Client: Which surface of the target, a DUF6457 domain-containing protein from Corynebacterium, does my antibody Fv cover?

Target: MNTPAEGSPAKGSPEEMLSAHAWLDQVASELGLPEEVVRTNIKGILDLTSAVAHNRSRPAAPVTAFLVGLAAGHAASGSAEGNPSADNYSAAAGARITGVTDLALGKN

Starting Fv: VH: QVQLQESGPGLVAPSQSLSITCTVSGFSLTYYFVNWVRQPPGKGLEWLGMILYDGSTLYNSALKSRLSISKDNSKSQVFLKMNSLHTDDTARYYCARPSFIGLKYWGQGTTVTVSS VL: DIVLTQSPASLSASVGETVTITCRASGNVNNLLAWYQQKQGKSPQLLVYYATKLADGVPSRFSGSGSGTQYSLKINSLQPDDFGSYYCQHSLYRYTFGGGTKLEIK

Co-folded model of the target and the binder:
Amino acid sequence: MNTPAEGSPAKGSPEEMLSAHAWLDQVASELGLPEEVVRTNIKGILDLTSAVAHNRSRPAAPVTAFLVGLAAGHAASGSAEGNPSADNYSAAAGARITGVTDLALGKN
Amino acid sequence: QVQLQESGPGLVAPSQSLSITCTVSGFSLTYYFVNWVRQPPGKGLEWLGMILYDGSTLYNSALKSRLSISKDNSKSQVFLKMNSLHTDDTARYYCARPSFIGLKYWGQGTTVTVSS
Amino acid sequence: DIVLTQSPASLSASVGETVTITCRASGNVNNLLAWYQQKQGKSPQLLVYYATKLADGVPSRFSGSGSGTQYSLKINSLQPDDFGSYYCQHSLYRYTFGGGTKLEIK
């Protein structure tokens, strides 16, 4: 029921999720990334940033996500000639998200 | 190939409930939102609601009290239920999936007639 | 809820003409606006998303513009295949369609 004049949607609401995806779709389009990269990794990256924020350091959470993205992009480019597929990006990101989430949680 | 296909009852009596199934293929309901849209004969498109990938829902405010959207991820099915039908609910009912928030993929629609 | 008002409701034009359809929102929709074409008896087809971006396969004679509360779809050099109905739709916090514009051959 919220309108733009009444402020932002409630935290955790489906309106907030829709709004977040609208923004992320725009970012992916501007950066020339396949929409599948956002779709398949959003839950994992949110879990990663939460794990870092709660178990290591709140200011480190967004920077950790940035480092994961940088490493995933490098790995996806190195594994394929030309333009990597959405599956290559998603697999590279997923693997690094899992590994760094385990690190944040103290798992080996 | 992304595909959506609606299956519904065709004819339903007033005051009864409508149930329509959207069967999807070529994508996973664990990653994508699915929308319901209807169109009465000779009239415009009306958004009914959506189910987000985590199972949460958004509804058209005017219809919210009569609508329920659910899904079964393992069967690749999305369900629309509408209670307390009126003859004005006669329409073609579509399910649709967004691509970059625009509804790029549409089913062919199923016609539901509400009549005595 | 944000209401979308399309104008005109009906429009007659000849092949080769340029037409513009407008969509006014009752509040700012932050360019979260799409345009659809629907031909008689067919499902709607996405033309434009995010106010100005053409969907894949849509001819460049279609263009979207606008921001805030005012948006337009322009069709240059109308072709016979362009006649049908057109809808705008916003996706801010929920979805809403405009009332539609029927484009008929003159």
């Amino acid at each position: 029921m919220n309108t733009p004049a009444e402020g932002s949607p409630a935290k955790g609401s489906p309106e907030e999720m829709l709004s977040a995806h609208a923004w992320l779709d725009q970012v992916a389009s501007e950066l020339g990334l396949p929409e599948e990269v956002v779709r398949t990794n959003i839950k994992g990256i949110l879990d990663l940033t939460s794990a870092v924020a709660h178990n290591r350091s709140r200011p480190a959470a967004p920077v950790t996500a940035f480092l994961v993205g940088l490493a995933a992009g490098h790995a996806a480019s190195g594994s394929a000639e030309g333009n990597p597929s959405a599956d290559n990006y998603s697999a590279a990101a997923g693997a690094r998200i899992t590994g760094v989430t385990d690190l944040a949680l103290g798992k080996n | 190939q992304v595909q959506l296909q609606e299956s519904g009852p065709g004819l339903v009596a007033p005051s009864q409930s409508l149930s329509i199934t959207c069967t999807v293929s070529g994508f996973s309901l664990t990653y994508y939102f699915v929308n319901w849209v209807r169109q009465p004969p000779g009239k415009g498109l009306e958004w009914l609601g959506m189910i987000l990938y985590d199972g949460s829902t958004l509804y058209n405010s005017a219809l919210k009290s009569r609508l329920s959207i659910s899904k079964d991820n393992s069967k690749s099915q999305v369900f629309l239920k509408m209670n307390s039908l009126h003859t004005d609910d006669t329409a073609r009912y579509y399910c649709a999936r967004p691509s970059f928030i625009g509804l790029k993929y549409w089913g062919q629609g199923t016609t539901v007639t509400v009549s005595s | 809820d944000i209401v979308l008002t399309q104008s005109p409701a009906s429009l007659s034009a000849s092949v080769g003409e340029t037409v513009t359809i407008t969509c006014r929102a009752s509040g700012n929709v932050n360019n979260l606006l799409a345009w659809y074409q629907q031909k008689q008896g067919k499902s709607p087809q996405l033309l434009v998303y995010y106010a100005t971006k053409l969907a894949d396969g849509v001819p460049s004679r279609f263009s979207g513009s606008g921001s805030g509360t005012q948006y337009s779809l322009k069709i240059n050099s109308l072709q016979p295949d362009d006649f049908g109905s057109y809808y705008c739709q916003h996706s801010l916090y929920r979805y809403t369609f405009g009332g539609g514009t029927k484009l008929e051959i003159k």

Consultant: A mostly helical face, from Pro14 to Thr40. Structures and outcomes here are computed, with each effect judged by comparing predicted interfaces rather than by measurement. H: and L: mark the antibody's heavy and light chains, each numbered sequentially; unprefixed residues are the target's.

Client: What's the likely effect of H:leucine 58 to histidine, H:serine 99 to lysine and L:arginine 94 to phenylalanine?

Consultant: Likely a large loss in binding, with no reliable pose. In the starting design, H:Leu58 rests on Pro14, Glu15 and Leu18, H:Ser99 hydrogen-bonds to Glu35, and L:Arg94 forms a salt bridge with Glu15. Phenylalanine cannot supply that charge, though any of these mutations could be responsible.

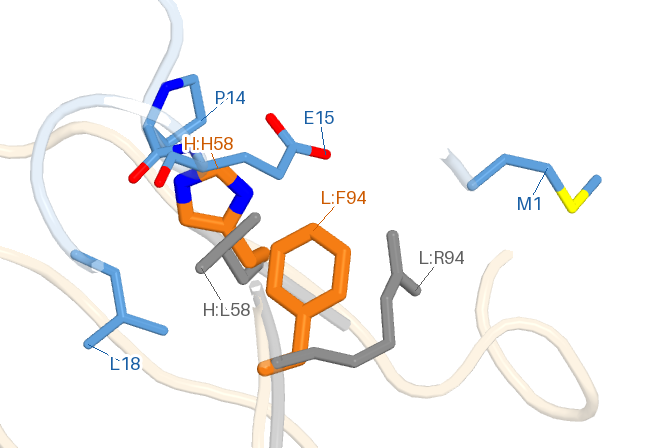
H:leucine 58 to histidine and L:arginine 94 to phenylalanine, overlaid on the earlier pose near Pro14, Glu15 and Leu18, with old side chains gray, new ones orange and target residues blue. The close-ups each come from a single predicted structure, whose polar contacts are dashed; only those that persist from model to model count as bonds in the text.

Client: Predict how H:isoleucine 101 to tryptophan, L:lysine 53 to serine and L:tyrosine 95 to leucine affect complex formation.

Consultant: It is predicted to be strongly disfavoured, and the Fv's placement becomes uncertain. The original residues meet Ala22 and Asp25, Glu30, and Leu18, respectively. Tryptophan may be too bulky against the helix, and serine cannot keep the Glu30 salt bridge.

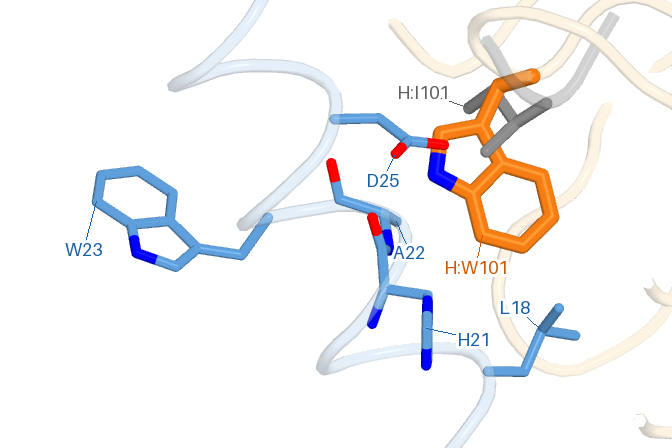
H:isoleucine 101 to tryptophan near His21, Ala22 and Asp25.

Client: Would H:threonine 57 to proline, L:tyrosine 50 to arginine and L:lysine 53 to alanine help or hurt?

Consultant: Hurt, by prediction. L:Arg50 keeps the Gln26 contact and adds a hydrogen bond to Ser29, but the Glu30 salt bridge goes. H:Pro57 only grazes Pro14, as threonine does, while H:Asp54 leaves Met17 and H:Leu58 leaves Leu18, perhaps because proline alters their loop.

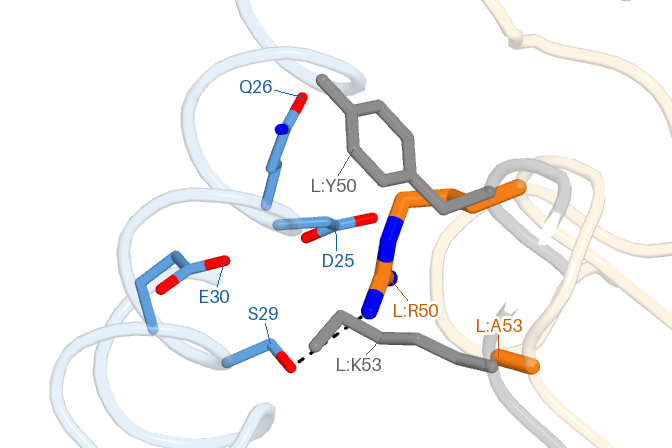
L:tyrosine 50 to arginine and L:lysine 53 to alanine near Gln26, Ser29 and Glu30.

Client: What is the expected affinity change for H:methionine 50 to alanine, H:leucine 58 to isoleucine, L:serine 91 to phenylalanine and L:arginine 94 to histidine?

Consultant: A large predicted decrease. H:Ala50 no longer reaches Leu18, and L:His94 reduces the Glu15 salt bridge to a faint touch; both plausibly cost something. H:Ile58 keeps leucine's contacts, and L:Phe91 merely brushes Ala22.

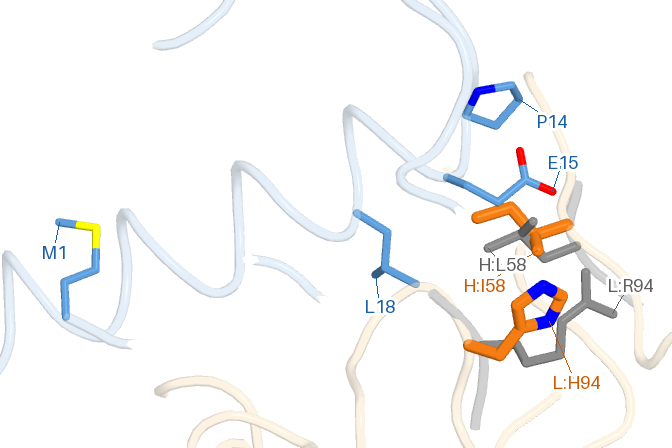
H:leucine 58 to isoleucine and L:arginine 94 to histidine near Pro14, Glu15 and Leu18.

Client: What's the likely effect of H:phenylalanine 33 to valine, H:leucine 58 to asparagine, H:isoleucine 101 to lysine and L:tyrosine 93 to valine?

Consultant: Likely a steep loss, without a trustworthy complex. H:Phe33 normally covers Leu18 and His21, and L:Tyr93 covers Pro9, Glu15 and Ser19. Shrinking both rings while making the other positions polar probably strips away much of the nonpolar packing.

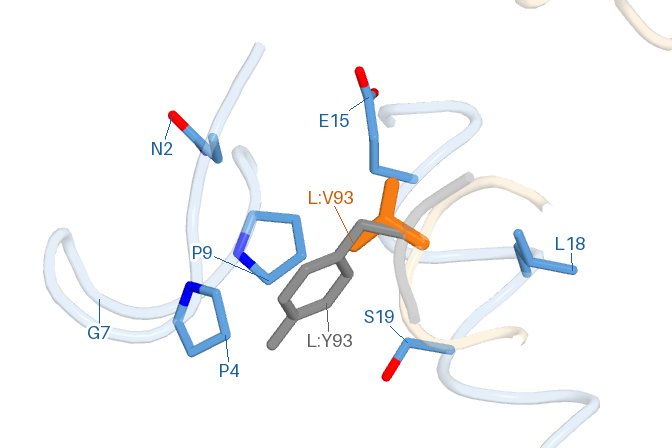
L:tyrosine 93 to valine, overlaid on the earlier pose near Pro9, Glu15 and Ser19.

Client: Predict complex formation with H:tyrosine 53 to aspartate, H:phenylalanine 100 to tryptophan, H:isoleucine 101 to leucine and L:leucine 32 to phenylalanine.

Consultant: It is predicted to be favoured, and this mutant becomes the running best. H:Trp100 keeps phenylalanine's contacts with Asp25 and Glu35, including the backbone hydrogen bond to Glu35, while its larger ring also reaches Ala28, Ser29 and Pro34. H:Leu101 and L:Phe32 stay on Ala22. H:Leu52, L:Leu92 and L:Tyr93 close on Leu18 as H:Leu58 leaves it.

The broader packing may outweigh the losses: H:Asp53 gives up tyrosine's hold on Met17 and His21, and H:Leu101 lacks the backbone hydrogen bond to Asp25. No single mutation can take the credit.

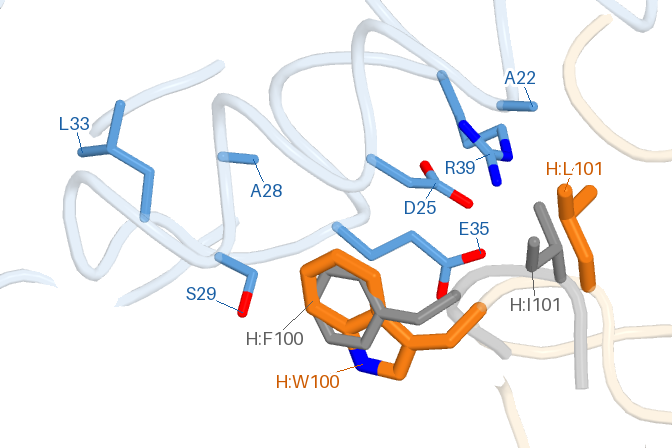
H:phenylalanine 100 to tryptophan and H:isoleucine 101 to leucine near Ala22, Asp25, Ala28, Ser29 and Glu35.

Client: On that background, would H:tyrosine 31 to threonine, H:leucine 58 to isoleucine, L:asparagine 28 to phenylalanine and L:asparagine 31 to leucine help or hurt?

Consultant: They are predicted to hurt. H:Thr31 keeps Arg39 but loses Thr40. H:Ile58 still meets Pro14 and Glu15, and neither light-chain position engages the target. H:Leu52 and L:Tyr93 slip off Leu18, which may contribute.

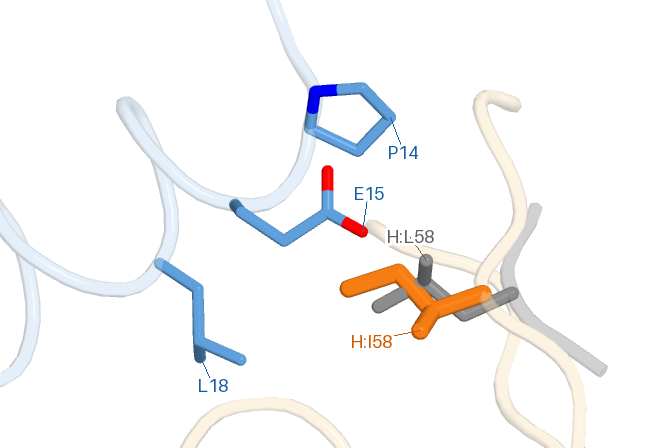
H:leucine 58 to isoleucine near Pro14, Glu15 and Leu18.

Client: What affinity change is expected for H:tyrosine 31 to asparagine, H:aspartate 53 to glutamate and H:serine 56 to isoleucine?

Consultant: A large decrease is expected. Yet H:Asn31 retains Arg39 and Thr40, H:Ile56 retains Pro14, and the longer H:Glu53 gains a hydrogen bond to His21. L:Tyr93 loses Ser19, but the contacts hardly explain so big a drop.

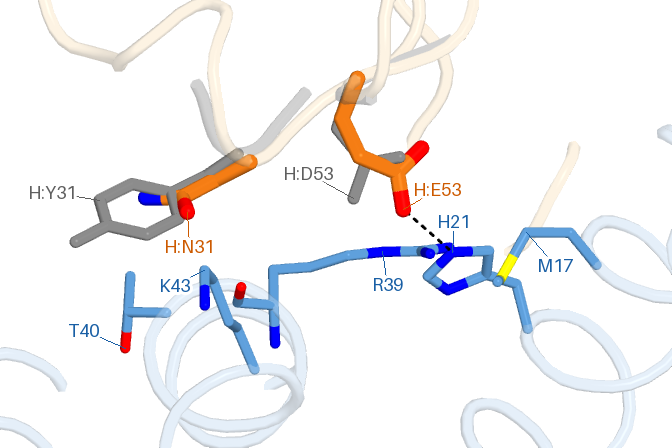
H:tyrosine 31 to asparagine and H:aspartate 53 to glutamate near His21, Arg39 and Thr40.

Client: What's the likely effect of H:leucine 52 to isoleucine, H:aspartate 53 to tyrosine, H:leucine 101 to tyrosine and L:tyrosine 93 to leucine?

Consultant: Likely a major loss, with the docking unresolved. In the running best, H:Leu52 and L:Tyr93 both reach Leu18, so reshaping them may loosen that patch. Tyrosine could also crowd Ala22, where H:Leu101 fits.

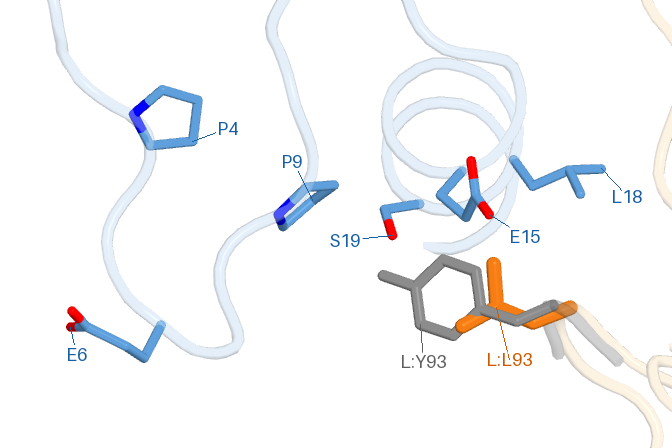
L:tyrosine 93 to leucine near Glu15, Leu18 and Ser19.

Client: Predict complex formation with H:tyrosine 31 to isoleucine, H:aspartate 54 to lysine, H:threonine 57 to glutamine and L:asparagine 30 to serine.

Consultant: It is predicted to be heavily disfavoured. H:Ile31 keeps Arg39 but drops Thr40, and the other positions have little or no contact before or after. H:Leu52, L:Leu92 and L:Tyr93 all release Leu18, suggesting indirect damage to the packing.

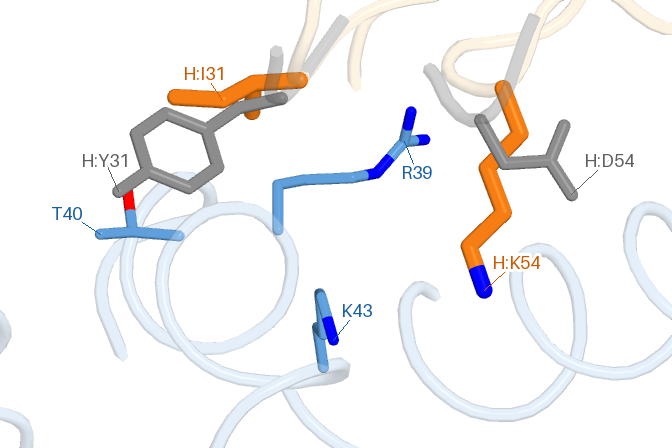
H:tyrosine 31 to isoleucine and H:aspartate 54 to lysine near Arg39, Thr40 and Lys43.

Client: Would H:tyrosine 31 to arginine, H:arginine 97 to tyrosine, H:proline 98 to leucine and L:asparagine 30 to serine help or hurt?

Consultant: Hurt badly, by prediction, and no dependable pose emerges. H:Arg31 would bring positive charge beside Arg39. H:Arg97 and H:Pro98 only skim Glu35 in the running best, but may shape the loop carrying H:Trp100.

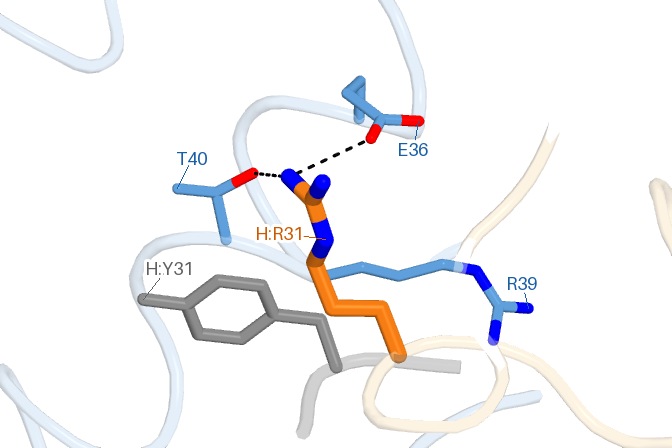
H:tyrosine 31 to arginine near Glu36, Arg39 and Thr40.

Client: What is the expected affinity change for H:leucine 58 to methionine, H:serine 99 to threonine and L:asparagine 28 to glutamine?

Consultant: A sharp predicted decrease, with the binding arrangement in doubt. These are conservative swaps, and the cause is unclear. Threonine's extra methyl might disturb the Glu35 hydrogen bond, or methionine might fit less well on Pro14 and Glu15.

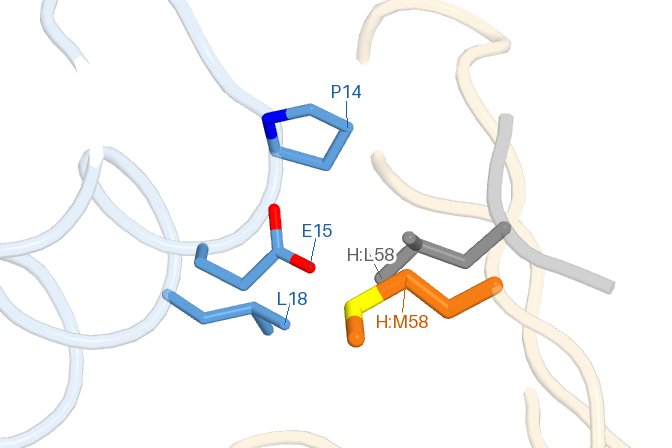
H:leucine 58 to methionine near Pro14, Glu15 and Leu18.

Client: What's the likely effect of H:proline 98 to threonine, H:tryptophan 100 to arginine, L:phenylalanine 32 to tyrosine and L:leucine 92 to glutamate?

Consultant: Likely a loss in binding. H:Arg100 keeps the backbone bond to Glu35 and hydrogen-bonds to Leu33's backbone, but forfeits the ring's broad packing. L:Glu92 trades Leu18 for a hydrogen bond to Ser19, while L:Tyr32 stays on Ala22 and H:Thr98 remains marginal. Even with L:Lys53 bridging to Glu30, the polar gains apparently cannot replace the lost packing.

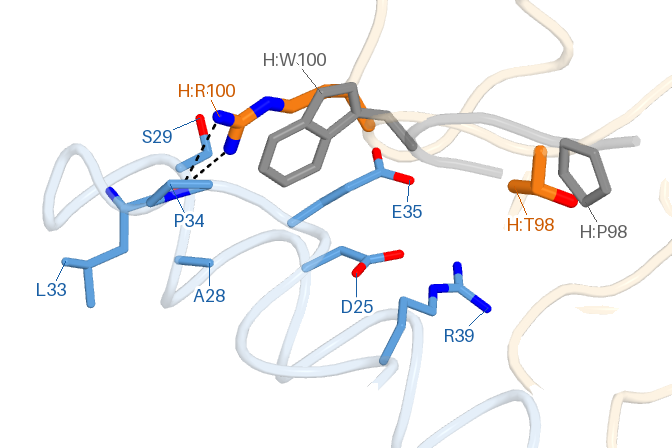
H:tryptophan 100 to arginine and H:proline 98 to threonine near Asp25, Leu33, Glu35 and Arg39.

Client: Predict complex formation with H:tyrosine 31 to histidine, H:tyrosine 32 to phenylalanine and H:glycine 102 to alanine.

Consultant: It is predicted to be favoured, making this mutant the running best. H:His31 keeps Thr40 but leaves Arg39, which H:Phe32 still covers. H:Ala102 makes no lasting contact, but its neighbour H:Leu101 now reaches His21. Alanine may steady the loop, though its contribution is not isolated.

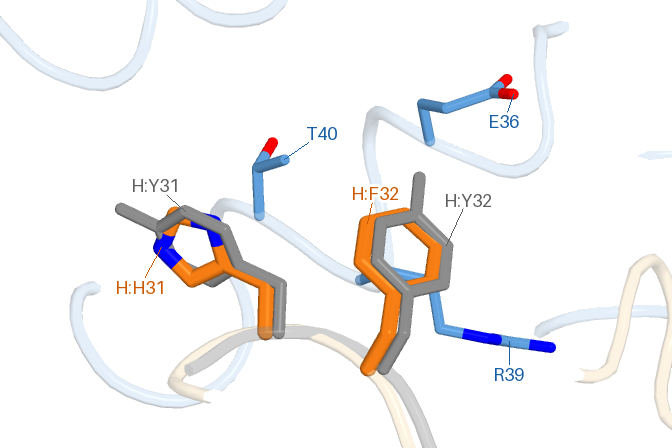
H:tyrosine 31 to histidine and H:tyrosine 32 to phenylalanine near Glu36, Arg39 and Thr40.

Client: From there, would H:aspartate 53 to isoleucine, H:serine 56 to arginine, H:arginine 97 to isoleucine and L:tyrosine 50 to arginine help or hurt?

Consultant: The prediction is that they hurt. H:Arg56 adds a hydrogen bond to Gly12's backbone, L:Arg50 adds one to Ser29, and H:Ile53 meets Arg39, while H:Ile97 loses the faint Glu35 contact. H:Phe33 and H:Leu52 leave Leu18, and H:Leu58's return there seems not to compensate.

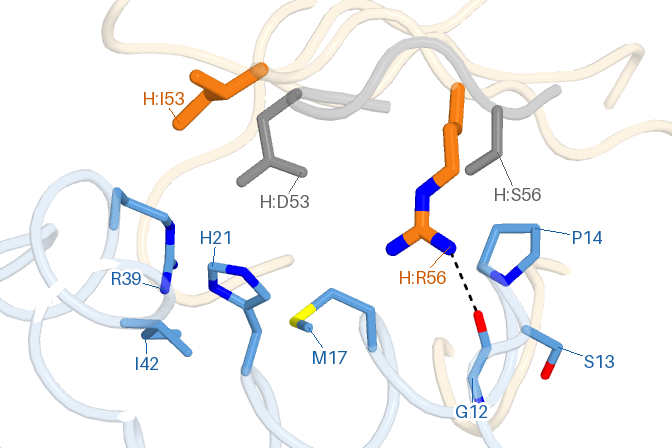
H:serine 56 to arginine and H:aspartate 53 to isoleucine near Gly12, Pro14, His21 and Arg39.

Client: What affinity change is expected for H:leucine 52 to isoleucine, L:tyrosine 93 to asparagine and L:arginine 94 to lysine?

Consultant: A large decrease is expected, with no convincing placement. Asparagine lacks the ring that spans Glu15, Leu18 and Ser19. Lysine keeps the charge but may not reproduce arginine's geometry at Glu15, and isoleucine branches differently against Pro14, Met17 and Leu18.

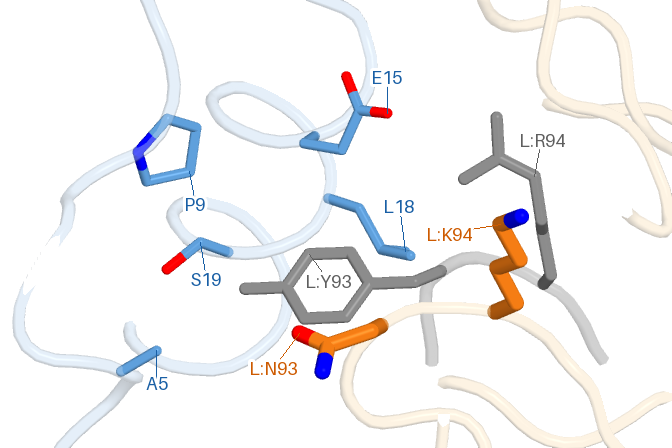
L:tyrosine 93 to asparagine and L:arginine 94 to lysine near Glu15, Leu18 and Ser19.

Client: What's the likely effect of H:phenylalanine 32 to tryptophan, H:phenylalanine 33 to leucine, H:serine 56 to phenylalanine and L:tyrosine 50 to tryptophan?

Consultant: Likely a severe loss, and the modelled Fv shifts. H:Trp32 and H:Leu33 abandon Arg39, Leu18 and His21 for glancing contacts around Ser85 to Ala91. H:Phe56 moves from Pro14 to Ala95 and Arg96, and L:Trp50 finds no stable partner. The reshaped surface probably no longer fits the original site.

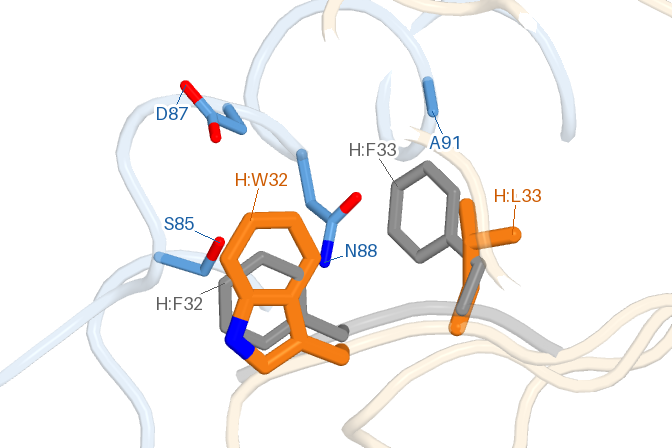
H:phenylalanine 32 to tryptophan and H:phenylalanine 33 to leucine near Ser85, Asn88 and Ala91, with the old binder overlaid on the new pose.

Client: Which design comes out best overall?

Consultant: The one carrying H:His31, H:Phe32, H:Asp53, H:Trp100, H:Leu101, H:Ala102 and L:Phe32. It is predicted to bind far better than the start, with moderate confidence in its interface.

Final Fv: VH: QVQLQESGPGLVAPSQSLSITCTVSGFSLTHFFVNWVRQPPGKGLEWLGMILDDGSTLYNSALKSRLSISKDNSKSQVFLKMNSLHTDDTARYYCARPSWLALKYWGQGTTVTVSS VL: DIVLTQSPASLSASVGETVTITCRASGNVNNFLAWYQQKQGKSPQLLVYYATKLADGVPSRFSGSGSGTQYSLKINSLQPDDFGSYYCQHSLYRYTFGGGTKLEIK

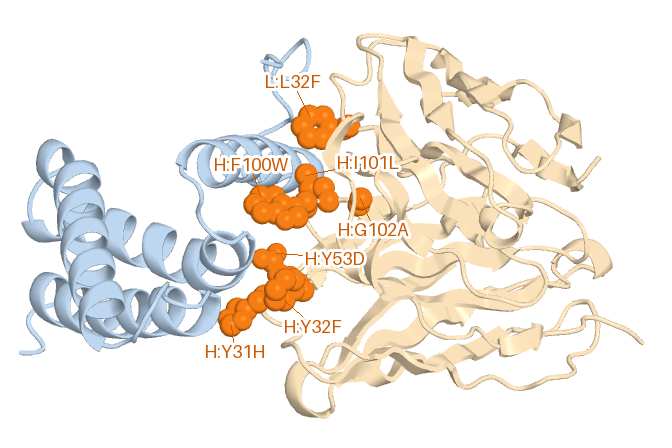
The whole final complex, with the target pale blue, the binder pale orange and side chains that differ from the start as orange spheres.

Client: So what does this target want from a binder?

Consultant: The predictions favour nonpolar and aromatic packing around Leu18, supplied by H:Phe33, H:Met50, H:Leu52, L:Leu92 and L:Tyr93, with H:Leu58 on Pro14. They favour a broad ring at H:100 across Asp25, Ala28 and Glu35, a medium aliphatic side chain at H:101 on His21 and Ala22, and rings at H:31 and H:32 by Thr40 and Arg39. The polar anchors to keep are L:Arg94 at Glu15 and H:Ser99 at Glu35.

They argue against shrinking H:Phe33 or L:Tyr93, putting bulky rings or lysine at H:101, and trading packing for peripheral hydrogen bonds. Even conservative swaps at H:52, H:58, H:99 and L:94 appear only in losing mutants, though mutations always come in groups, so each positional preference remains an inference.